Researcher: The target is a DUF5615 domain-containing protein from Bacteroidota, possibly a single domain of it: MKFLCDVHISYKLVNRLILLGFECIHVNNILNNWNTTDNEICSFADAGGFVVITKDADFRDSFLVRNTPKKLIKINLGNISNAELMDIIETNLAAIVKLDGYDSFLVEVDKNRLSYIAK

The starting binder is an antibody Fv: VH: QVQLVQSGAEVKKPGSSVKVSCKASGYTFTNNAISWVRQAPGQGLEYLGIIYPVADFTNYNEKFKGRVTITADKSTSTAYMELSSLRSEDTAVYYCARIKIFTGNGGNSMDVWGQGTMVTVSS VL: DVVMTQSPLSLPVTLGQPASISCRSSQSLDHDDGNSLLYWFQQRPGQSPRRLIYKVSYRDSGVPDRFSGSGSGTDFTLKISRVEAEDVGVYYCMQNLHMPPTFGQGTKLEIK

Folding the sequences together gives this model.
Amino acid sequence: MKFLCDVHISYKLVNRLILLGFECIHVNNILNNWNTTDNEICSFADAGGFVVITKDADFRDSFLVRNTPKKLIKINLGNISNAELMDIIETNLAAIVKLDGYDSFLVEVDKNRLSYIAK
Amino acid sequence: QVQLVQSGAEVKKPGSSVKVSCKASGYTFTNNAISWVRQAPGQGLEYLGIIYPVADFTNYNEKFKGRVTITADKSTSTAYMELSSLRSEDTAVYYCARIKIFTGNGGNSMDVWGQGTMVTVSS
Amino acid sequence: DVVMTQSPLSLPVTLGQPASISCRSSQSLDHDDGNSLLYWFQQRPGQSPRRLIYKVSYRDSGVPDRFSGSGSGTDFTLKISRVEAEDVGVYYCMQNLHMPPTFGQGTKLEIK
């Protein structure tokens, strides 16, 4: 499973996923400063087989309405520390990896619950 | 040993096209990007564009958009740069360079370079 | 496009003496992750460029510690504490914060 973290996701999470043995890109590693649109992120992710990690509701809306990005993790945690975010993601990572067998999925990450839609 | 090995020198007429190859070895081709940079004789360095083979995603310097096409063949770990509608001012050494993309530190830019390919455009 | 201005363009140096190369950008190179996306390359005569320093001050593997980089914002410096014969060549700064990446004009270092 490969991850693509959008601009609002800390490099600390990117580093953590790499240490856990996953391939992970921050969007700033592929494009710089205001040149990456949401459509470009979705196209890159779907073509490359990446799971998008985001805090932005626009990606969730795009998943539900336009079926892109095909694999999405939406963070619904508000203002939490990067350490808490990393712990929540890591705790749930085995369950998330099992979803890789689906053509598409949306995972919503809340403080005390992880929920998903898979097709 | 990470290496980028480019195709040989070319002599071209104005109005024609050139396609330069860049074969990668010693690393996972799809875990990295390939950028292209040129250097006219006695001049500085000029960026042309980049390809991310994992997604077949390209981005071009606007100056060359419409004349440059960058492609990759994952099965041979080879990137290609094609420049069309050649002019005498396109005479340059063309380099490919690797960019690591699976890093946690905001990326590393152009850490390994090919040996260069001289393209001469003359009538 | 971000303009990168190097100074001096020609730098004759006596062996064993220090050298300093300035690079100025037309826009800030500070990224909001705390890094400045400024890079230094060396091109020896007849060779392809070699990256020396990434993100202002990090030396690549195999680059001697006599090379150091510093700066932030728009002003950056490459220093060579004691110039050796193998340091002859052209030095380029490059920014990769603003698309497209752009290079300075180059500084030709030669031994007097």
């Amino acid at each position: 499973m490969k991850f693509l973290c959008d601009v609002h996701i800390s490099y600390k999470l990117v580093n953590r996923l790499i240490l856990l043995g996953f391939e992970c890109i921050h969007v700033n590693n592929i494009l710089n400063n205001w040149n990456t649109t949401d459509n470009e992120i979705c196209s890159f992710a779907d073509a490359g087989g990446f799971v998008v990690i985001t805090k932005d509701a626009d990606f969730r809306d795009s998943f539900l309405v336009r079926n892109t990005p095909k694999k999405l993790i939406k963070i619904n945690l508000g203002n939490i520390s990067n350490a808490e975010l990393m712990d929540i993601i890591e705790t749930n990572l085995a369950a998330i990896v099992k979803l890789d067998g689906y053509d598409s999925f949306l995972v919503e990450v809340d403080k005390n619950r992880l929920s998903y839609i898979a097709k | 040993q990470v290496q980028l090995v480019q195709s040989g020198a070319e002599v071209k007429k104005p109005g024609s096209s050139v396609k330069v190859s860049c074969k990668a070895s010693g690393y996972t081709f799809t875990n990295n990007a390939i950028s292209w940079v040129r250097q006219a004789p006695g001049q500085g360095l000029e960026y042309l564009g980049i390809i991310y083979p994992v997604a077949d995603f390209t981005n071009y310097n606007e100056k060359f958009k419409g004349r440059v096409t960058i492609t990759a063949d994952k099965s041979t770990s080879t990137a290609y740069m094609e420049l069309s509608s050649l002019r005498s001012e396109d005479t340059a050494v063309y380099y490919c360079a690797r960019i690591k993309i699976f890093t946690g530190n905001g990326g590393n830019s152009m850490d390994v370079w090919g040996q260069g390919t001289m393209v001469t455009v003359s009538s | 496009d971000v303009v990168m201005t190097q100074s001096p363009l020609s730098l004759p140096v006596t062996l064993g003496q220090p050298a300093s190369i300035s690079c100025r950008s037309s826009q800030s190179l500070d990224h909001d992750d705390g890094n400045s996306l400024l890079y230094w390359f060396q091109q020896r005569p007849g060779q392809s460029p070699r990256r020396l320093i990434y993100k202002v001050s990090y030396r690549d593997s195999g680059v001697p510690d006599r090379f150091s980089g510093s700066g932030s914002g728009t002003d950056f410096t490459l220093k060579i504490s004691r110039v050796e014969a193998e340091d002859v060549g052209v030095y380029y700064c490059m920014q990769n914060l603003h698309m497209p990446p752009t290079f300075g004009q180059g500084t030709k270092l030669e031994i007097k």

Where do they meet?

Modeller: The heavy chain covers a largely hydrophobic patch around target Ile25, Leu31, Phe44 and Phe50, bordered by Glu23. The light chain lies by target Tyr11 and Asn32. Antibody residues are marked heavy or light and numbered sequentially along each chain. Every structure and binding outcome here is a computed prediction, not a measurement.

Researcher: What does heavy V54Q do in CDR-H2?

Modeller: Predicted affinity falls sharply. Heavy Val54 rests against target Gly48 and Phe50, a spot that probably suits a longer, polar glutamine poorly, though the mutant cannot be placed reliably. The start remains the incumbent, our best design so far.

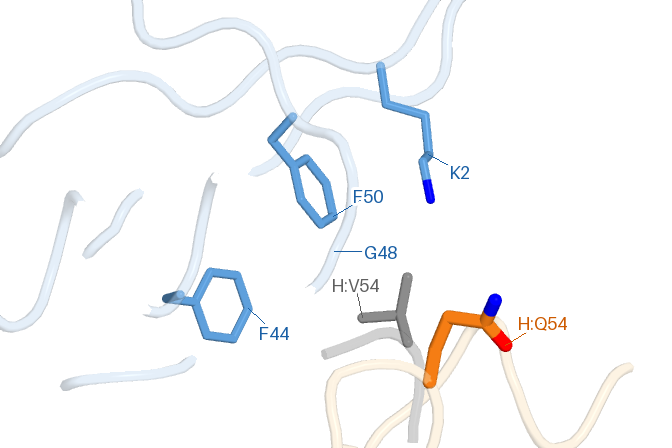
Heavy V54Q near target Gly48 and Phe50, with the old side chain gray, the new one orange and target residues blue. Throughout, dashed lines are the polar contacts of just the one model drawn; only those that persist from model to model count as bonds in the text.

Researcher: And light D33Y/N96T?

Modeller: It underperforms in silico. Light residue 33 leaves target Tyr11 for Trp34, and the backbone hydrogen bond from light residue 96 moves from target Asn32 to Asn33. Other contacts come and go, leaving no clear cause.

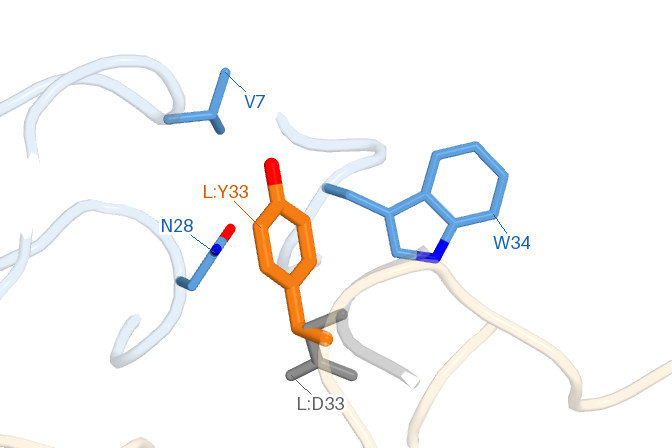
Light D33Y near target Asn28 and Trp34, with the old binder laid onto the new pose.

Researcher: What about heavy N31K, in CDR-H1?

Modeller: This replacement is expected to enhance affinity, and the mutant becomes the incumbent. A hydrogen bond to target Glu23 turns into a salt bridge, so the complementary charge plausibly helps.

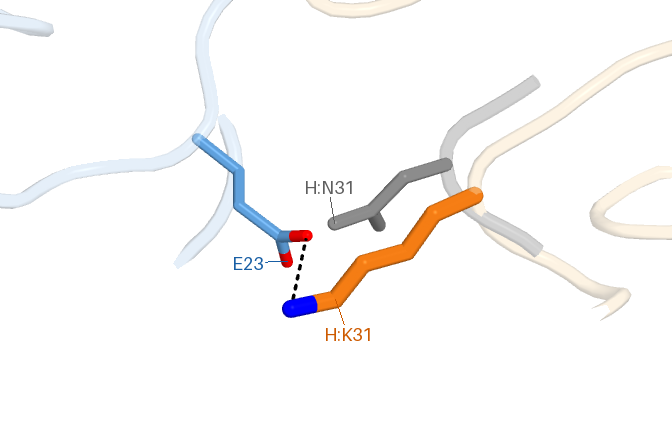
Heavy N31K beside target Glu23.

Researcher: Suppose we add heavy F57K and light Y58N/M99F.

Modeller: Predicted affinity rises, and all three carry forward. Heavy Phe57 lies against target Leu31 and Phe44; lysine keeps Phe44, presumably through its hydrocarbon stem, and hydrogen-bonds to Ser43. Light Phe99 only grazes the target, and light residue 58 has no lasting contact either way. Heavy Tyr52 also gains target Leu31, and light Leu97 gains target Asn33. No single replacement can take the credit.

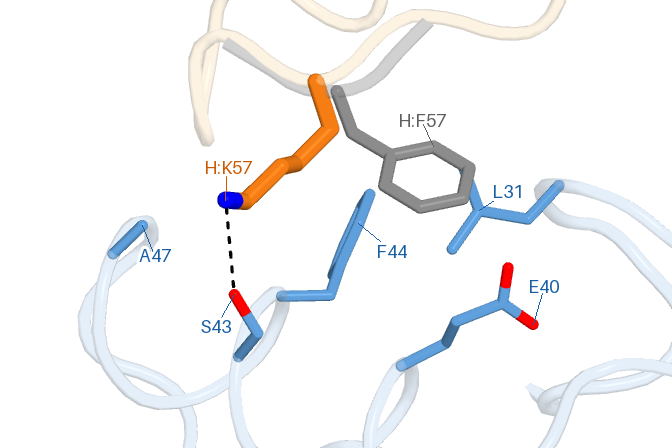
Heavy F57K near target Leu31, Ser43 and Phe44.

Researcher: How does heavy Y52E/A55S with light L97P fare?

Modeller: It is a large predicted loss, without a dependable pose. In the incumbent, heavy Tyr52 covers target Ile30, Leu31 and Phe44, heavy Ala55 meets target Phe44 and Ala47, and the light Leu97 backbone bonds to target Asn33. Polar groups may suit that hydrophobic patch badly, and proline could distort CDR-L3.

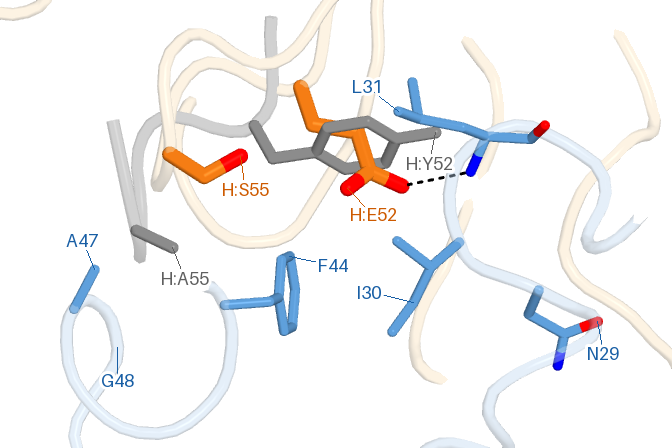
Heavy Y52E/A55S near target Ile30, Leu31, Phe44 and Ala47.

Researcher: And heavy G104P, in CDR-H3?

Modeller: Predicted affinity is essentially unchanged, so the incumbent stays. Where glycine skims the surface, proline settles against target Ile18, and the heavy Asn105 backbone bonds to target Asn15. These extra contacts bring no evident benefit.

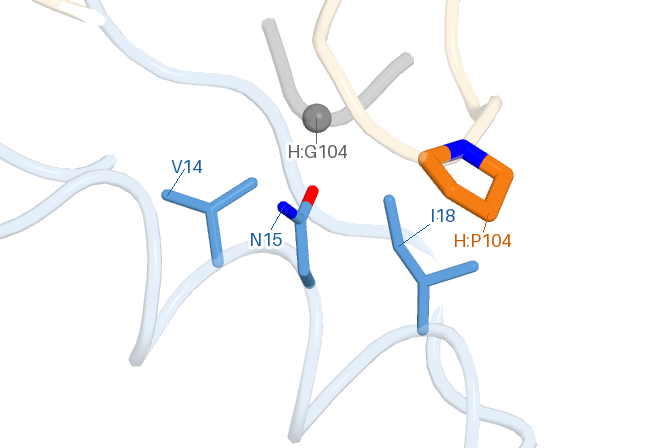
Heavy G104P near target Val14, Asn15 and Ile18.

Researcher: What if it comes with a reversion, as heavy K31N/G104P?

Modeller: The mutant is about level in silico and is not kept. Proline again meets target Ile18, while the salt bridge to target Glu23 reverts to a hydrogen bond. Either the lysine's advantage is modest or it depends on context.

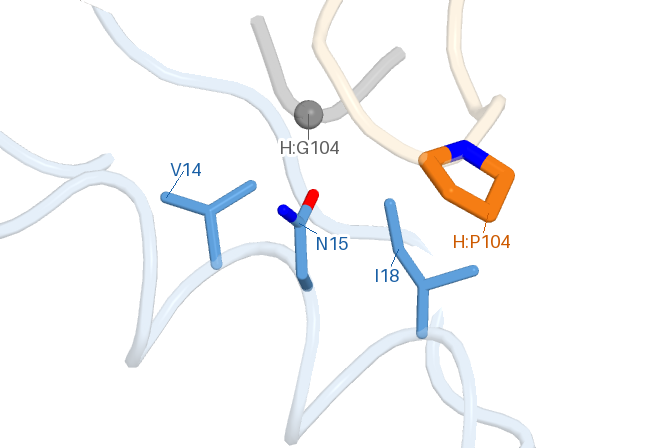
Heavy G104P in this mutant, beside target Val14, Asn15 and Ile18.

Researcher: What about heavy I101L with light H31Y?

Modeller: It outperforms the incumbent in silico and takes its place. Heavy residue 101 still sits on target Ile25. In CDR-L1, tyrosine keeps histidine's packing against target Tyr11 but not its hydrogen bond, and light Asp33 loses that residue too. A better fit of the leucine or the larger ring is possible, but the contacts do not explain the gain.

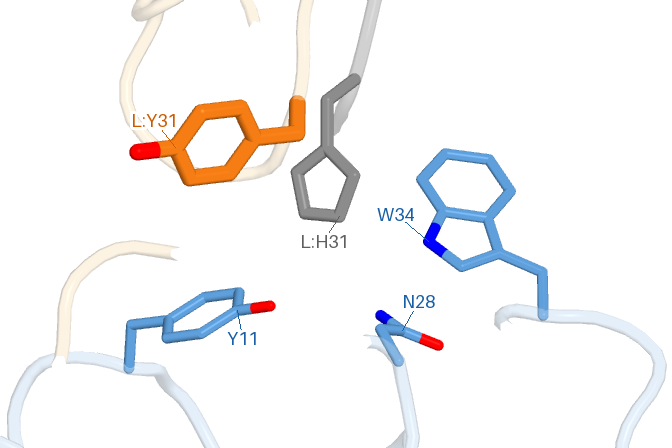
Light H31Y near target Tyr11, Asn28 and Trp34.

Researcher: And heavy Y52M/V54F/G106Y?

Modeller: That is much less likely to bind, by the model. Heavy Met52 reaches target Trp34 and Phe44 but gives up Ile30 and Leu31, including a hydrogen bond to the Leu31 backbone. Heavy Phe54 spreads onto target Ala47 and Gly48, while heavy Tyr106 loses glycine's backbone bond to target Asn29. The antibody shifts, perhaps to accommodate the bulk, and heavy Lys57 leaves target Ser43.

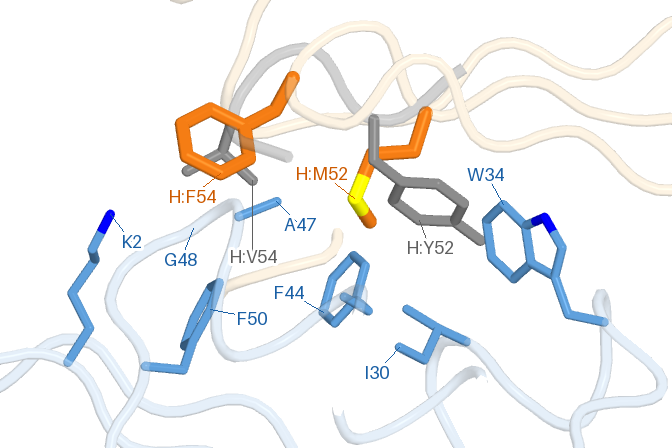
Heavy Y52M/V54F near target Trp34, Phe44, Ala47 and Phe50.

Researcher: What happens with heavy Y52Q/N59Y?

Modeller: Predicted affinity falls steeply, and the pose is uncertain. Both original CDR-H2 residues lie against target Leu31 and hydrogen-bond to its backbone, an arrangement the replacements probably disrupt.

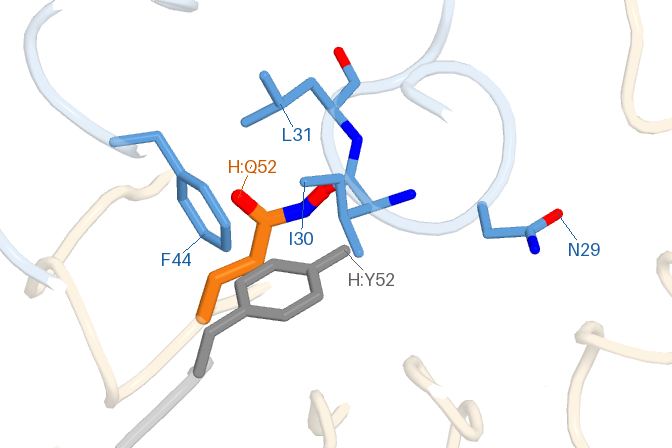
Heavy Y52Q near target Ile30, Leu31 and Phe44.

Researcher: And heavy Y52I/L101Y with light F99G?

Modeller: It underperforms badly in silico, with no trustworthy placement. Isoleucine lacks the ring and hydroxyl of heavy Tyr52, and heavy Tyr101 may crowd target Ile25. Glycine removes the light Phe99 ring, which in this incumbent rests on target Asn32 and Asn33.

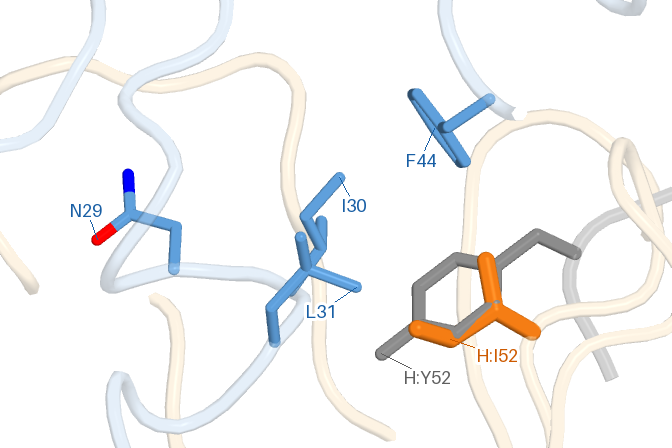
Heavy Y52I near target Ile30, Leu31 and Phe44.

Researcher: How about heavy V54E/K57M/N105D?

Modeller: It is expected to reduce affinity greatly. Heavy Glu54 trades target Phe50 for a salt bridge with Lys2, heavy Met57 trades target Ser43 for Trp34, and heavy Asp105 holds no stable contact. The new charge pair apparently cannot make up for what is lost.

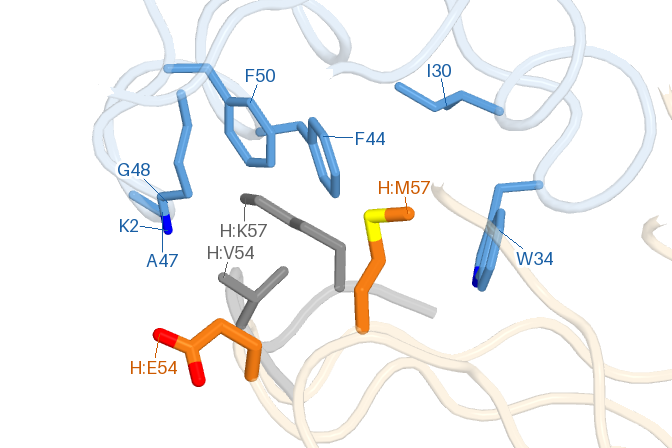
Heavy V54E/K57M near target Lys2, Trp34, Phe44 and Phe50.

Researcher: What does heavy L101K do alone?

Modeller: The predicted loss is large, and no reliable pose emerges. Leucine gives target Ile25 a hydrophobic partner, and a charge there seems poorly tolerated even with target Glu23 nearby.

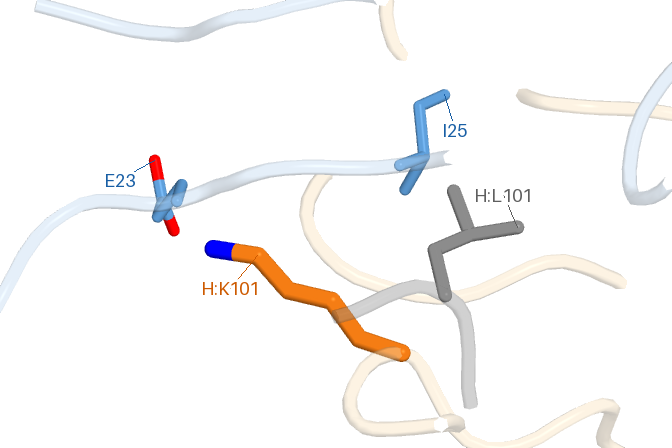
Heavy L101K near target Glu23 and Ile25, with the mutant laid onto the earlier design's pose.

Researcher: And heavy N105G with light V56A/F99G?

Modeller: Predicted affinity falls. Heavy Gly105 gains a backbone bond to target Asn15, and light residue 56 makes no regular contact before or after. The likelier cost is in CDR-L3, where light residue 99 loses target Asn32 and Asn33 and light Leu97 loses target Trp34, though the replacements are not separated.

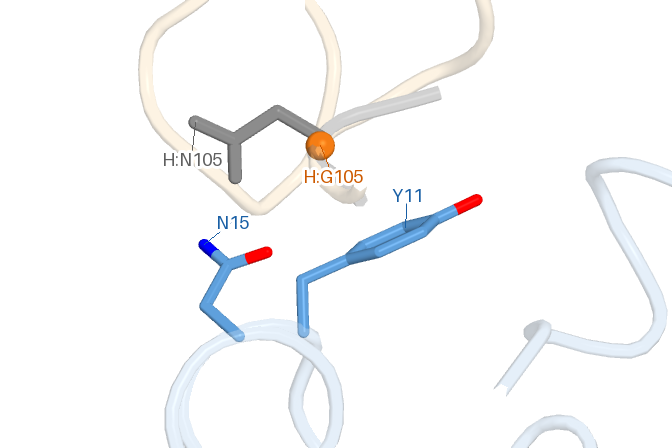
Heavy N105G near target Tyr11 and Asn15.

Researcher: What about heavy K57M/T58P with light D32I?

Modeller: By the model, it is less likely to bind. Heavy Met57 keeps its packing but loses the hydrogen bond to target Ser43, while heavy residue 58 stays peripheral. Light Ile32 gives up aspartate's bonds to target Ser10 and the Tyr11 backbone. Losing these polar contacts may explain the result.

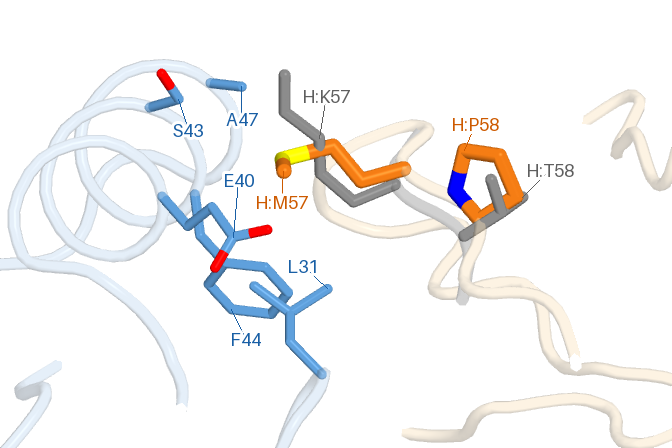
Heavy K57M/T58P near target Leu31, Ser43 and Phe44.

Researcher: How does heavy V54P/A55S/F102Y compare?

Modeller: It underperforms by a wide margin in silico. Heavy residues 54 and 102 both lose target Phe50, heavy Ser55 merely brushes target Phe44, and the antibody repositions. New hydrogen bonds to target Asn29 and Trp34 seem a poor exchange for that hydrophobic cover.

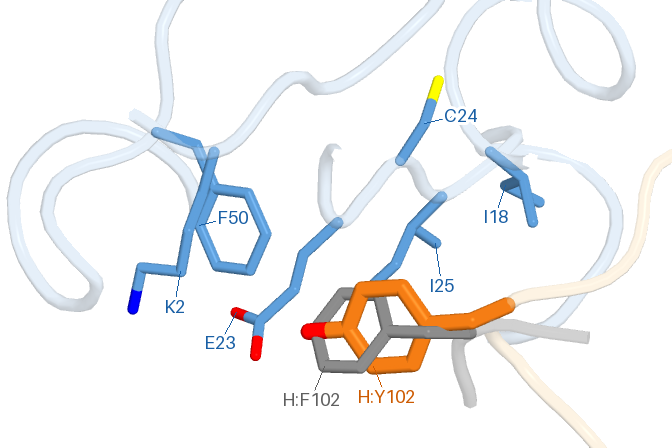
Heavy F102Y near target Glu23, Cys24, Ile25 and Phe50.

Researcher: And heavy Y52I/T103L/G106S?

Modeller: It gives a large predicted loss, and its pose is unresolved. Removing the heavy Tyr52 ring from target Ile30, Leu31 and Phe44 is one plausible cause. Serine may also disturb the backbone bond from heavy Gly106 to target Asn29, whereas heavy Thr103 has little contact to lose.

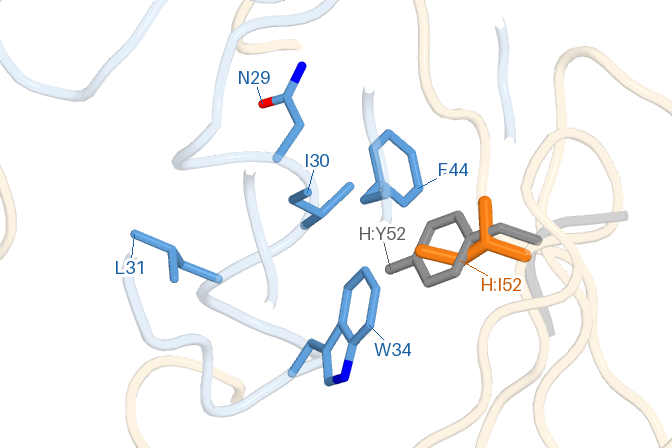
Heavy Y52I near target Ile30, Leu31, Trp34 and Phe44.

Researcher: Which design is best overall?

Modeller: The incumbent with heavy N31K/F57K/I101L and light H31Y/Y58N/M99F has a confidently modelled interface and far outperforms the start in silico: VH: QVQLVQSGAEVKKPGSSVKVSCKASGYTFTKNAISWVRQAPGQGLEYLGIIYPVADKTNYNEKFKGRVTITADKSTSTAYMELSSLRSEDTAVYYCARIKLFTGNGGNSMDVWGQGTMVTVSS VL: DVVMTQSPLSLPVTLGQPASISCRSSQSLDYDDGNSLLYWFQQRPGQSPRRLIYKVSNRDSGVPDRFSGSGSGTDFTLKISRVEAEDVGVYYCMQNLHFPPTFGQGTKLEIK

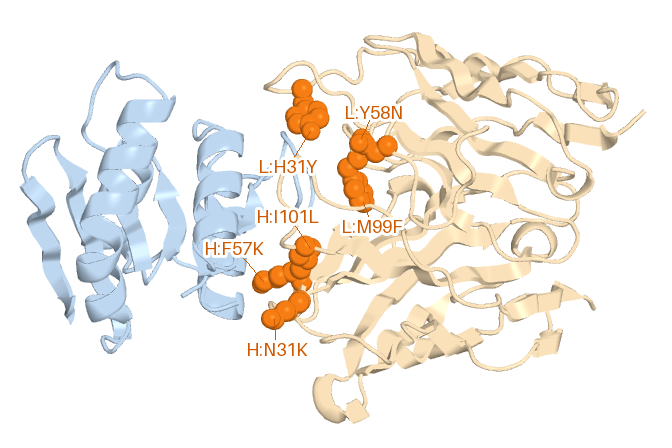
The whole final complex, with the target pale blue, the binder pale orange and side chains that differ from the start as orange spheres.

Researcher: What does this target want from a binder?

Modeller: The predictions favor a close-fitting hydrophobic centre. That means aromatic heavy Tyr52 over target Ile30, Leu31 and Phe44, small heavy Val54 and Ala55 beside it, aliphatic heavy Leu101 on target Ile25, and heavy Phe102 reaching target Phe50. They also favor aromatic light Tyr31 on target Tyr11 and light Phe99 on target Asn32 and Asn33, though neither replacement appears alone, with light Leu97 against target Trp34.

Around that centre, they favor polar partners: heavy Lys57 for target Ser43, heavy Asn59 for the target Leu31 backbone, light Asp32 for target Ser10 and, less certainly, heavy Lys31 for target Glu23.

They disfavor long polar side chains at heavy position 54 and lysine at heavy position 101. Every mutant replacing heavy Tyr52, heavy Gly106 or light Phe99 also underperforms in silico, always alongside other replacements, so these are prudent to keep. An added contact, even a salt bridge, does not by itself ensure a predicted gain.